A histidine on one strand of the target brings a flat, polar ring to a site otherwise made largely of loops, where alanines, prolines and exposed backbone lie among charged side chains. The target is a cupin from Natrinema, and the binder is a 63-residue minibinder with three helices. None of these binders has been made or tested, so the structures and the effects on binding are all computed.

Target sequence: MRYSVVDPGDLERVDERPCDLRRLSDAAGMENVAINRFDAEPGEQLPLAYHSHETQEEVFVVLSGTLHVETPDEEFTVPQGSLFAVEPGAPQRAYNPDDADDSVSVIAVGAPAVDGDAVPYEPEE

Starting binder: ESLAERLLDEAFDLFIEAALKSEEAVREAFKEFREMGEQLKDPEERREFYEELRKFISKLISQ

Predicted complex (target, then binder):
Amino acid sequence: MRYSVVDPGDLERVDERPCDLRRLSDAAGMENVAINRFDAEPGEQLPLAYHSHETQEEVFVVLSGTLHVETPDEEFTVPQGSLFAVEPGAPQRAYNPDDADDSVSVIAVGAPAVDGDAVPYEPEE
Amino acid sequence: ESLAERLLDEAFDLFIEAALKSEEAVREAFKEFREMGEQLKDPEERREFYEELRKFISKLISQ
């Protein structure tokens, strides 16, 4: 197929994830980029664990709500309509805090689409 | 099944369970993994345990 439309609502939620994850690029049959839809309720995080990617660049585009991102140096807040970019090697944990008023919806894009390049990050404490 | 295989299966389940709870649960799970690895007296089995566990975790959080 040369073209496709993928509606997240037509996909099943991925099992055993800390929030609602739908794999858009996989459904579209794309090989070079990973594009995923995340919807996190208050208290949920996007990744399975705090981590970095060795080679993949990653961006989070916030569709609604406010995304919080923990890093070793500081906490970021990313409002609706903004993009948060992560270079390879930079540890981060994107989440929606327990005391948030709303869910957060995010499109995450990773390139190149690689498997097994994640490194868990263990902060002191 | 060997002790190493049982410990590895247990570690896989522990990671998934912890990751669904909280980042603090994940940090505690990493401490548990070190204790599990220390139960393996053969250094080669211990190295393989940590290597297989690292690969599993990396693949899951890469997705």
């Amino acid at each position: 197929m040369r073209y496709s439309v993928v509606d997240p609502g037509d996909l099943e939620r991925v099992d055993e994830r800390p929030c609602d994850l739908r794999r858009l690029s996989d459904a579209a049959g794309m090989e070079n980029v990973a594009i995923n839809r995340f919807d996190a309720e208050p208290g949920e995080q996007l990744p399975l664990a705090y981590h970095s990617h060795e080679t993949q660049e990653e961006v989070f585009v916030v569709l609604s709500g406010t995304l919080h991102v923990e890093t070793p140096d500081e906490e970021f807040t990313v409002p609706q309509g903004s993009l948060f970019a992560v270079e390879p090697g930079a540890p981060q944990r994107a989440y929606n805090p327990d005391d948030a008023d709303d869910s957060v919806s995010v499109i995450a894009v990773g390139a190149p689409a690689v498997d097994g390049d994640a490194v868990p990050y263990e902060p002191e404490e | 099944e060997s002790l190493a295989e049982r410990l590895l299966d247990e570690a896989f389940d522990l990671f998934i369970e912890a990751a669904l709870k909280s980042e603090e649960a994940v940090r505690e799970a990493f401490k548990e993994f070190r204790e599990m690895g220390e139960q393996l007296k053969d250094p080669e089995e211990r190295r393989e345990f940590y290597e297989e566990l690292r690969k599993f975790i990396s693949k899951l959080i890469s997705q």

That histidine is the target's H51. In the starting model, binder I61 rests against it and against target A49, A118 and P120, while neighboring S62 hydrogen-bonds to the target backbone from G116 to A118. The binder's first helix lies against target E16, R17, L48 and A49, and its second reaches Y50, R93 and the stretch from P120 onward. Each trial is compared with the baseline, the best design so far, and edits always name binder residues.

Trial 1 combines L20Y and R34K, and predicted binding is much weaker. In the baseline, L20 lies against target E16 and R17, and R34 forms a salt bridge with target E122. The variant has no reliable pose from which to read new contacts. Tyrosine may be too bulky, or lysine may replace arginine poorly, but the pair cannot be separated.

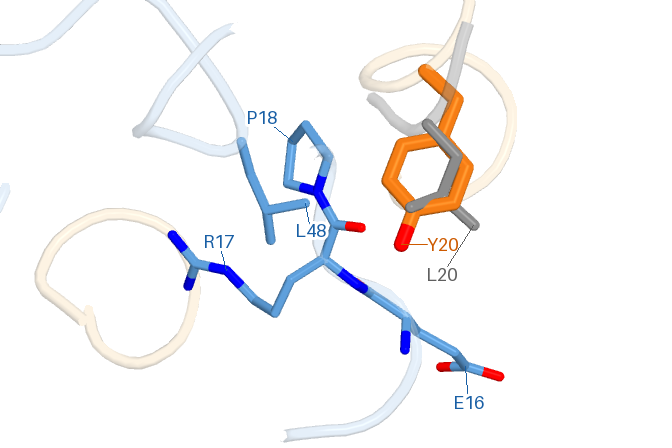
L20Y beside target E16, R17, P18 and L48, with the old side chain gray, the new one orange and target residues blue. These views use one predicted model apiece and draw its polar contacts as dashes; the text goes by what most predictions agree on, which may be fewer bonds.

Trial 2, L60W, leaves predicted binding about the same. The leucine in the third helix only grazes target R17 and L48, whereas the tryptophan makes a backbone hydrogen bond to R17. Binder V26 and I57 gain packing, but the salt bridges from binder R34 and K59 to target E122 and D115 disappear. Gains and losses may cancel, and the baseline is unchanged.

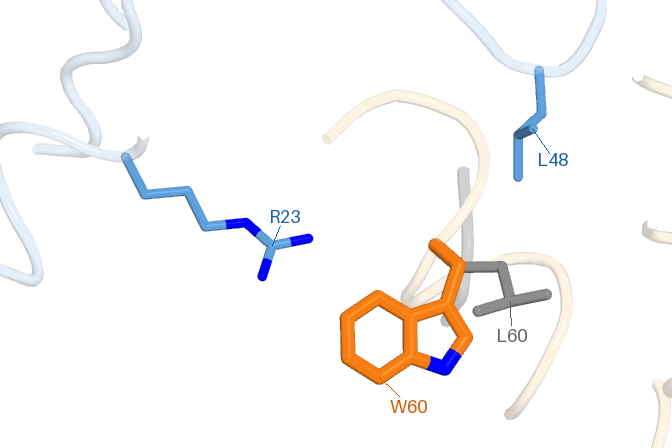
L60W, shown with target R23 and L48.

Trial 3 pairs L20Y with I61L and gives much weaker predicted binding. No dependable pose emerges, so the fate of I61's packing around target H51 is unknown. Leucine has the volume of isoleucine but branches farther from the backbone, which could spoil a close fit. L20Y has now appeared in both trials without a pose, making it a suspect too.

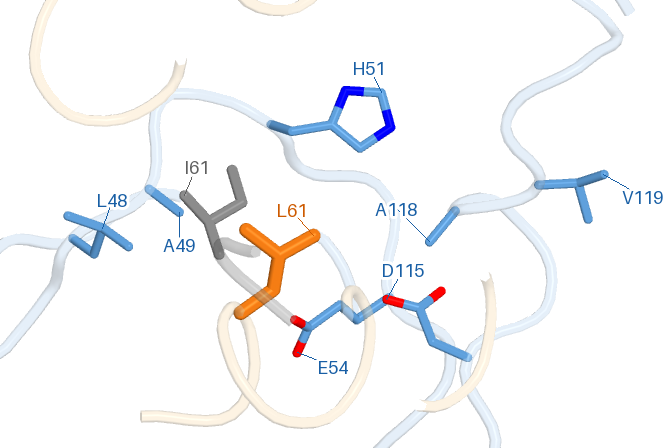
I61L among target L48, A49, H51 and A118.

With S58G and L60K in trial 4, predicted binding becomes much stronger. S58 hydrogen-bonds to the backbone of target G116 and A118; glycine gives up those bonds and only brushes the loop. K60 makes the backbone hydrogen bond to target R17 that L60 lacks. Elsewhere, binder E23 gains a hydrogen bond to target Q45, binder K31 a salt bridge with target E125, and binder I57 contact with target P120.

Removing the serine side chain may let the helix settle better against the loop. The R17 bond seems an insufficient explanation, since W60 makes it without benefit, but neither edit is isolated. Both enter the baseline.

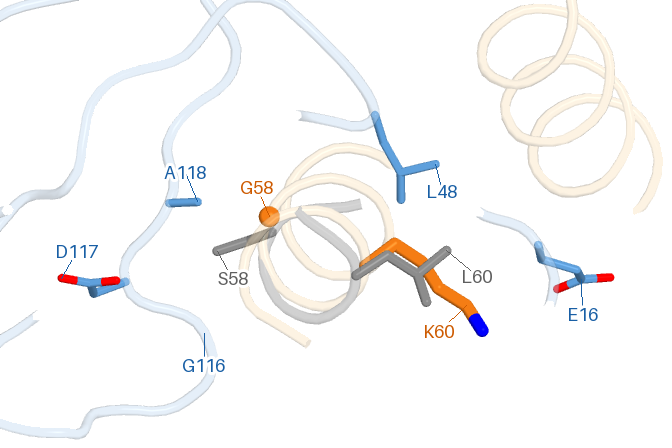
S58G and L60K, with target E16, L48, G116, D117 and A118.

Trial 5 makes R54K and K60G, and predicted binding is much weaker. R54, in the third helix, has only a glancing contact with target V119, and K60 has its bond to target R17; the variant cannot be placed with confidence. Glycine favors helices poorly, and another so near G58 could loosen this one, although R54K may also contribute.

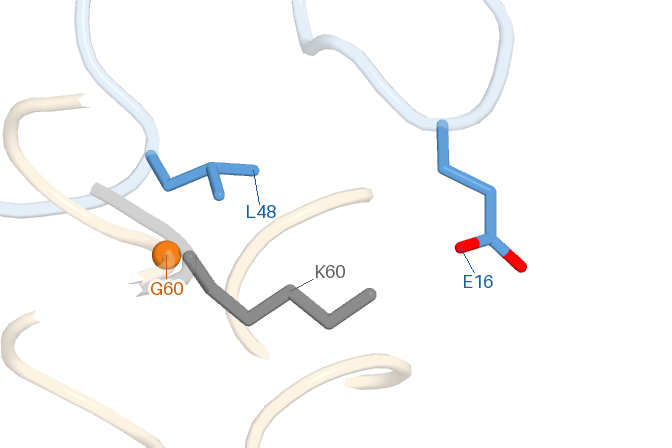
K60G near target E16 and L48, with the variant laid onto the earlier design's pose.

In trial 6, E10A and F30Y together strengthen predicted binding. Position 10, in the first helix, has no lasting target contact as either residue. In the second helix, F30 touches target P120 and E122, while Y30 keeps only E122. A hydroxyl may suit this acidic neighborhood, and alanine may steady its helix, but the contacts do not explain the gain. Both edits are carried forward.

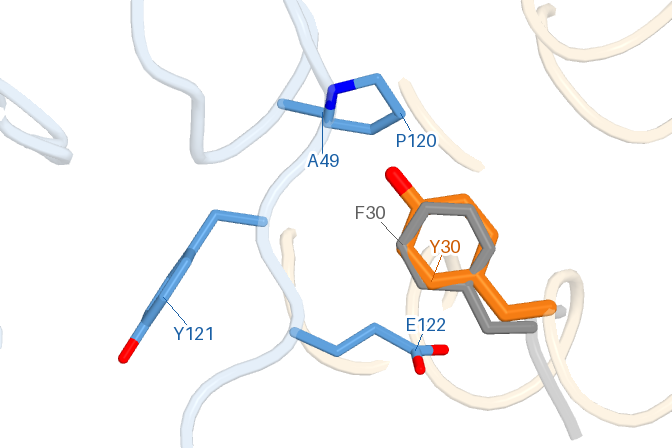
F30Y beside target A49, P120, Y121 and E122.

Trial 7 introduces E23K and I61V, with much weaker predicted binding as the result. Binder E23 hydrogen-bonds to target Q45 and the backbone of Y50, and lies against Y50 and R93. Lysine loses those bonds and, although it finds a salt bridge with target E70, puts a positive charge beside R93. The smaller V61 retains target H51 and A118 but no longer reaches A49 or P120. Either loss could account for the outcome.

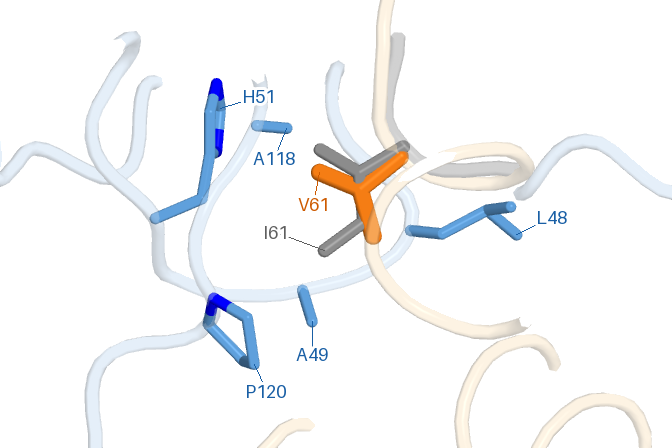
I61V with target L48, A49, H51, A118 and P120.

Predicted binding is much weaker for trial 8, which combines F15Y and R54L. F15, in the first helix, rests on target L48 and A49, while R54 just reaches target V119. The variant yields no trustworthy pose. A hydroxyl could be costly to bury against that nonpolar patch. However, both trials that replace R54 lose the pose, so the arginine may matter more than its light contact suggests.

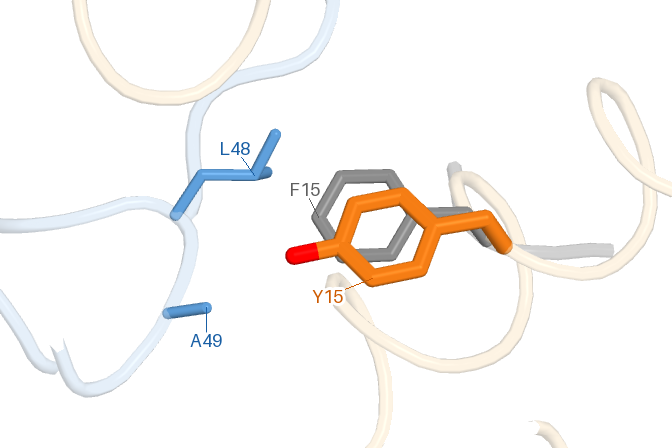
F15Y next to target L48 and A49.

Trial 9 brings I57Y and K59H to the third helix, and predicted binding falls a long way. Tyrosine touches target P120, as isoleucine does. Histidine stays against target D115 but, being mostly neutral, loses lysine's salt bridge. That loss or an awkward fit of the rigid tyrosine ring could be responsible, and new contact between binder Y30 and P120 does not compensate.

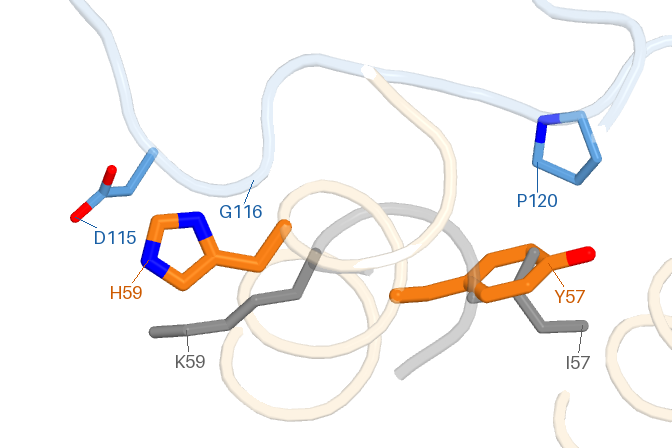
I57Y and K59H, with target D115, G116 and P120.

The single edit of trial 10, A4K, weakens predicted binding. Neither residue keeps contact with the target from this spot early in the first helix. Even so, binder E23 loses its packing on target Y50, and binder R27 its packing on target P123. The effect is presumably indirect, perhaps a shift in how the helices sit together.

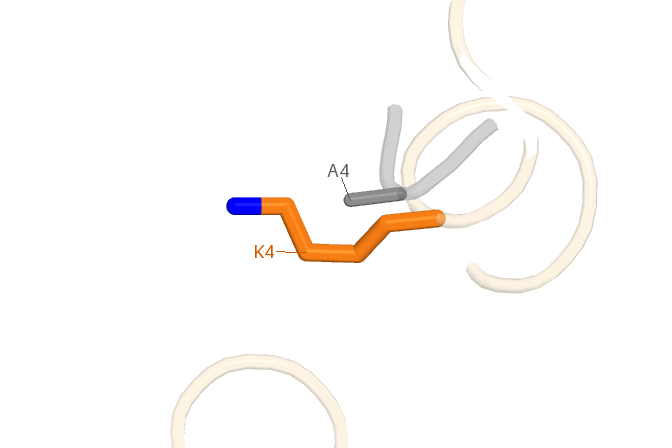
A4K, with no target residue close enough to be drawn.

Trial 11 makes R34E and K59P, and predicted binding is much weaker. The baseline's R34 and K59 form salt bridges with target E122 and D115, and the variant has no credible pose. Glutamate would face a like charge at E122. Proline removes the charge that pairs with D115 and lacks the backbone NH a helix needs. Both are plausible causes.

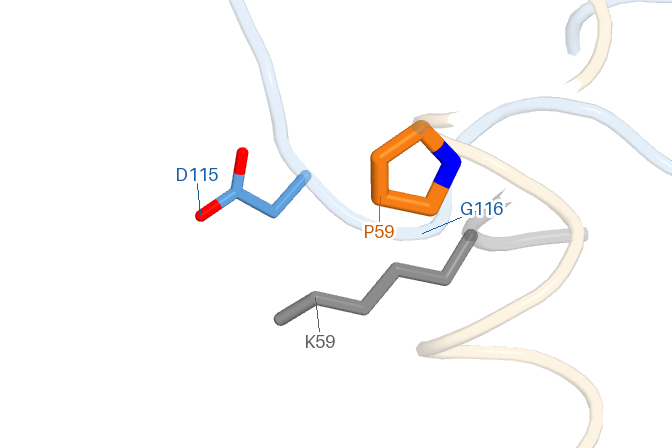
K59P beside target D115 and G116.

Q63K, in trial 12, makes essentially no difference to predicted binding. At the binder's C-terminal tip, glutamine and lysine each form a backbone hydrogen bond to target R23, and binder S62 adds some packing on target G116. A bond through the main chain can survive a change of side chain, which may explain the tolerance. The baseline keeps Q63.

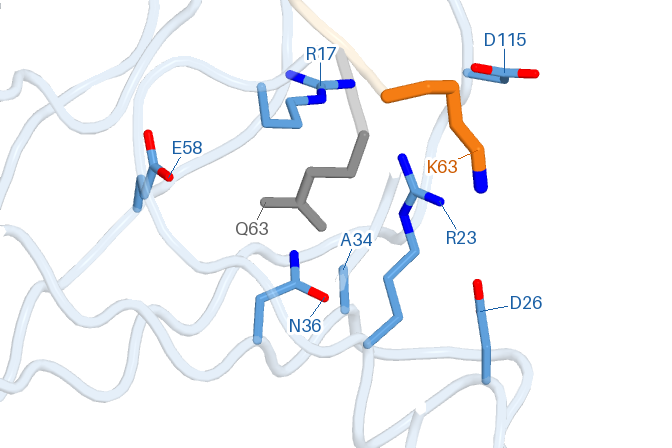
Q63K with nearby target residues, including R17, R23, D26 and D115.

Trial 13 tries I57M alone, and predicted binding is stronger. Both side chains lie against target P120, and binder E23 loses its packing on target Y50, so the contacts offer no clear reason. Methionine is unbranched, flexible and comfortable in a helix, so it may mold to the proline ring better than isoleucine or tyrosine. M57 joins the baseline.

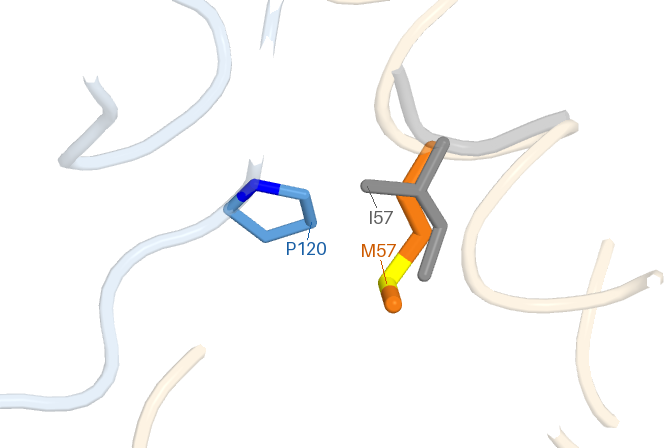
I57M against target P120.

Under E23F, in trial 14, predicted binding is much weaker. Phenylalanine packs against target Y50, R93 and P123 but cannot make glutamate's hydrogen bonds to Q45 and the Y50 backbone. Binder R27 also loses its salt bridge with target E70 and its contact with P123. Together with E23K, this suggests that the site prefers a hydrogen-bond acceptor, with a negative charge well suited to nearby R93.

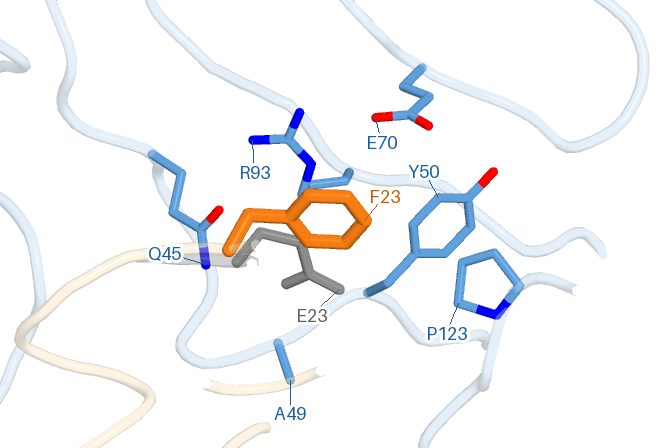
E23F among target Q45, Y50, E70, R93 and P123.

Trial 15 is S62T, and it greatly weakens predicted binding. Serine, at the end of the third helix, hydrogen-bonds to the backbone of target G116, D117 and A118. Threonine loses all of these bonds and touches target H53 instead. It still has a hydroxyl, so the likely problem is that its extra methyl group keeps that hydroxyl from nestling into the loop.

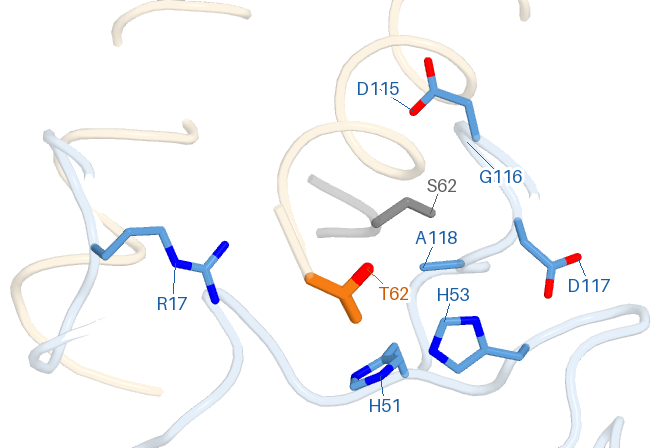
S62T with target H51, H53, G116, D117 and A118.

Trial 16 makes the reversal Y30F, and predicted binding becomes much weaker. Either ring rests on target E122, but with phenylalanine, binder E23 loses its bond to target Q45 and binder R27 its salt bridge with target E70. The hydroxyl therefore seems to help position the second helix, although it shows no hydrogen bond to the target. This supports a role for F30Y in trial 6 and leaves that of E10A unsettled.

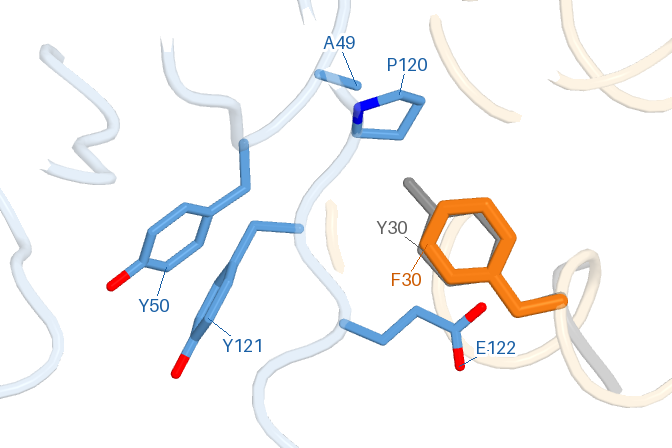
Y30F near target A49, Y50, P120, Y121 and E122.

For V26I, in trial 17, predicted binding is much weaker. Valine, in the second helix, only skims target L48 and A49, while the larger isoleucine presses on A49. Binder R27 also moves away from the like charge of target R93. Both changes look harmless or helpful, so the contacts leave the result unexplained; the added bulk may disturb how the helix is seated.

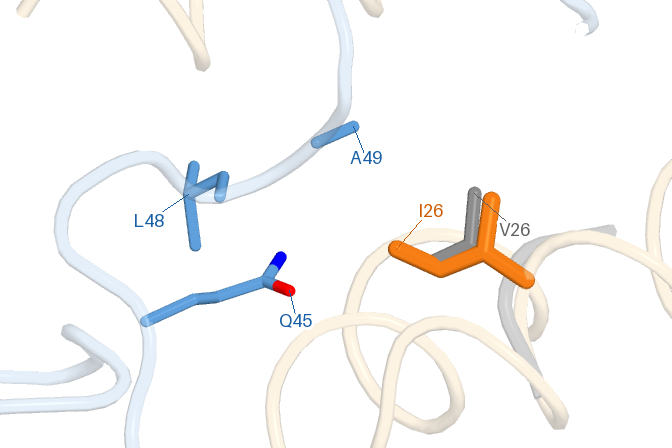
V26I beside target Q45, L48 and A49.

The best design overall is the baseline from trial 13, carrying E10A, F30Y, I57M, S58G and L60K. Its interface is modelled with confidence, and its predicted binding is much stronger than that of the starting design.

Final binder: ESLAERLLDAAFDLFIEAALKSEEAVREAYKEFREMGEQLKDPEERREFYEELRKFMGKKISQ

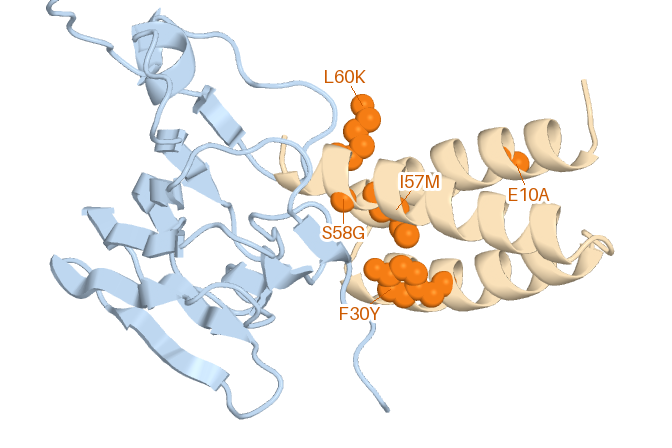
The whole final complex, with the target pale blue, the binder pale orange and side chains that differ from the start as orange spheres.

For this target, the predictions favor a binder that combines closely fitted nonpolar side chains with hydrogen bonds to exposed backbone. On the third helix, they favor a small serine at 62 for the target's G116 to A118 loop, a flexible methionine at 57 over target P120, and G58 and K60 as a pair. On the second, they favor glutamate at 23 for target Q45, Y50 and R93, and tyrosine at 30 against target E122, with binder R27 reaching target E70.

The predictions also support keeping binder I61 against target A49, H51, A118 and P120, binder F15 and L20 on the target's A49 and E16–R17 patches, and the basic residues at 34, 54 and 59, though these positions are only ever changed alongside another. Position 63 tolerates lysine as well as glutamine. The changes to avoid are added bulk at 26 or 62, loss of the acid at 23 or the hydroxyl at 30, and lysine at 4, which costs predicted binding without any steady contact with the target.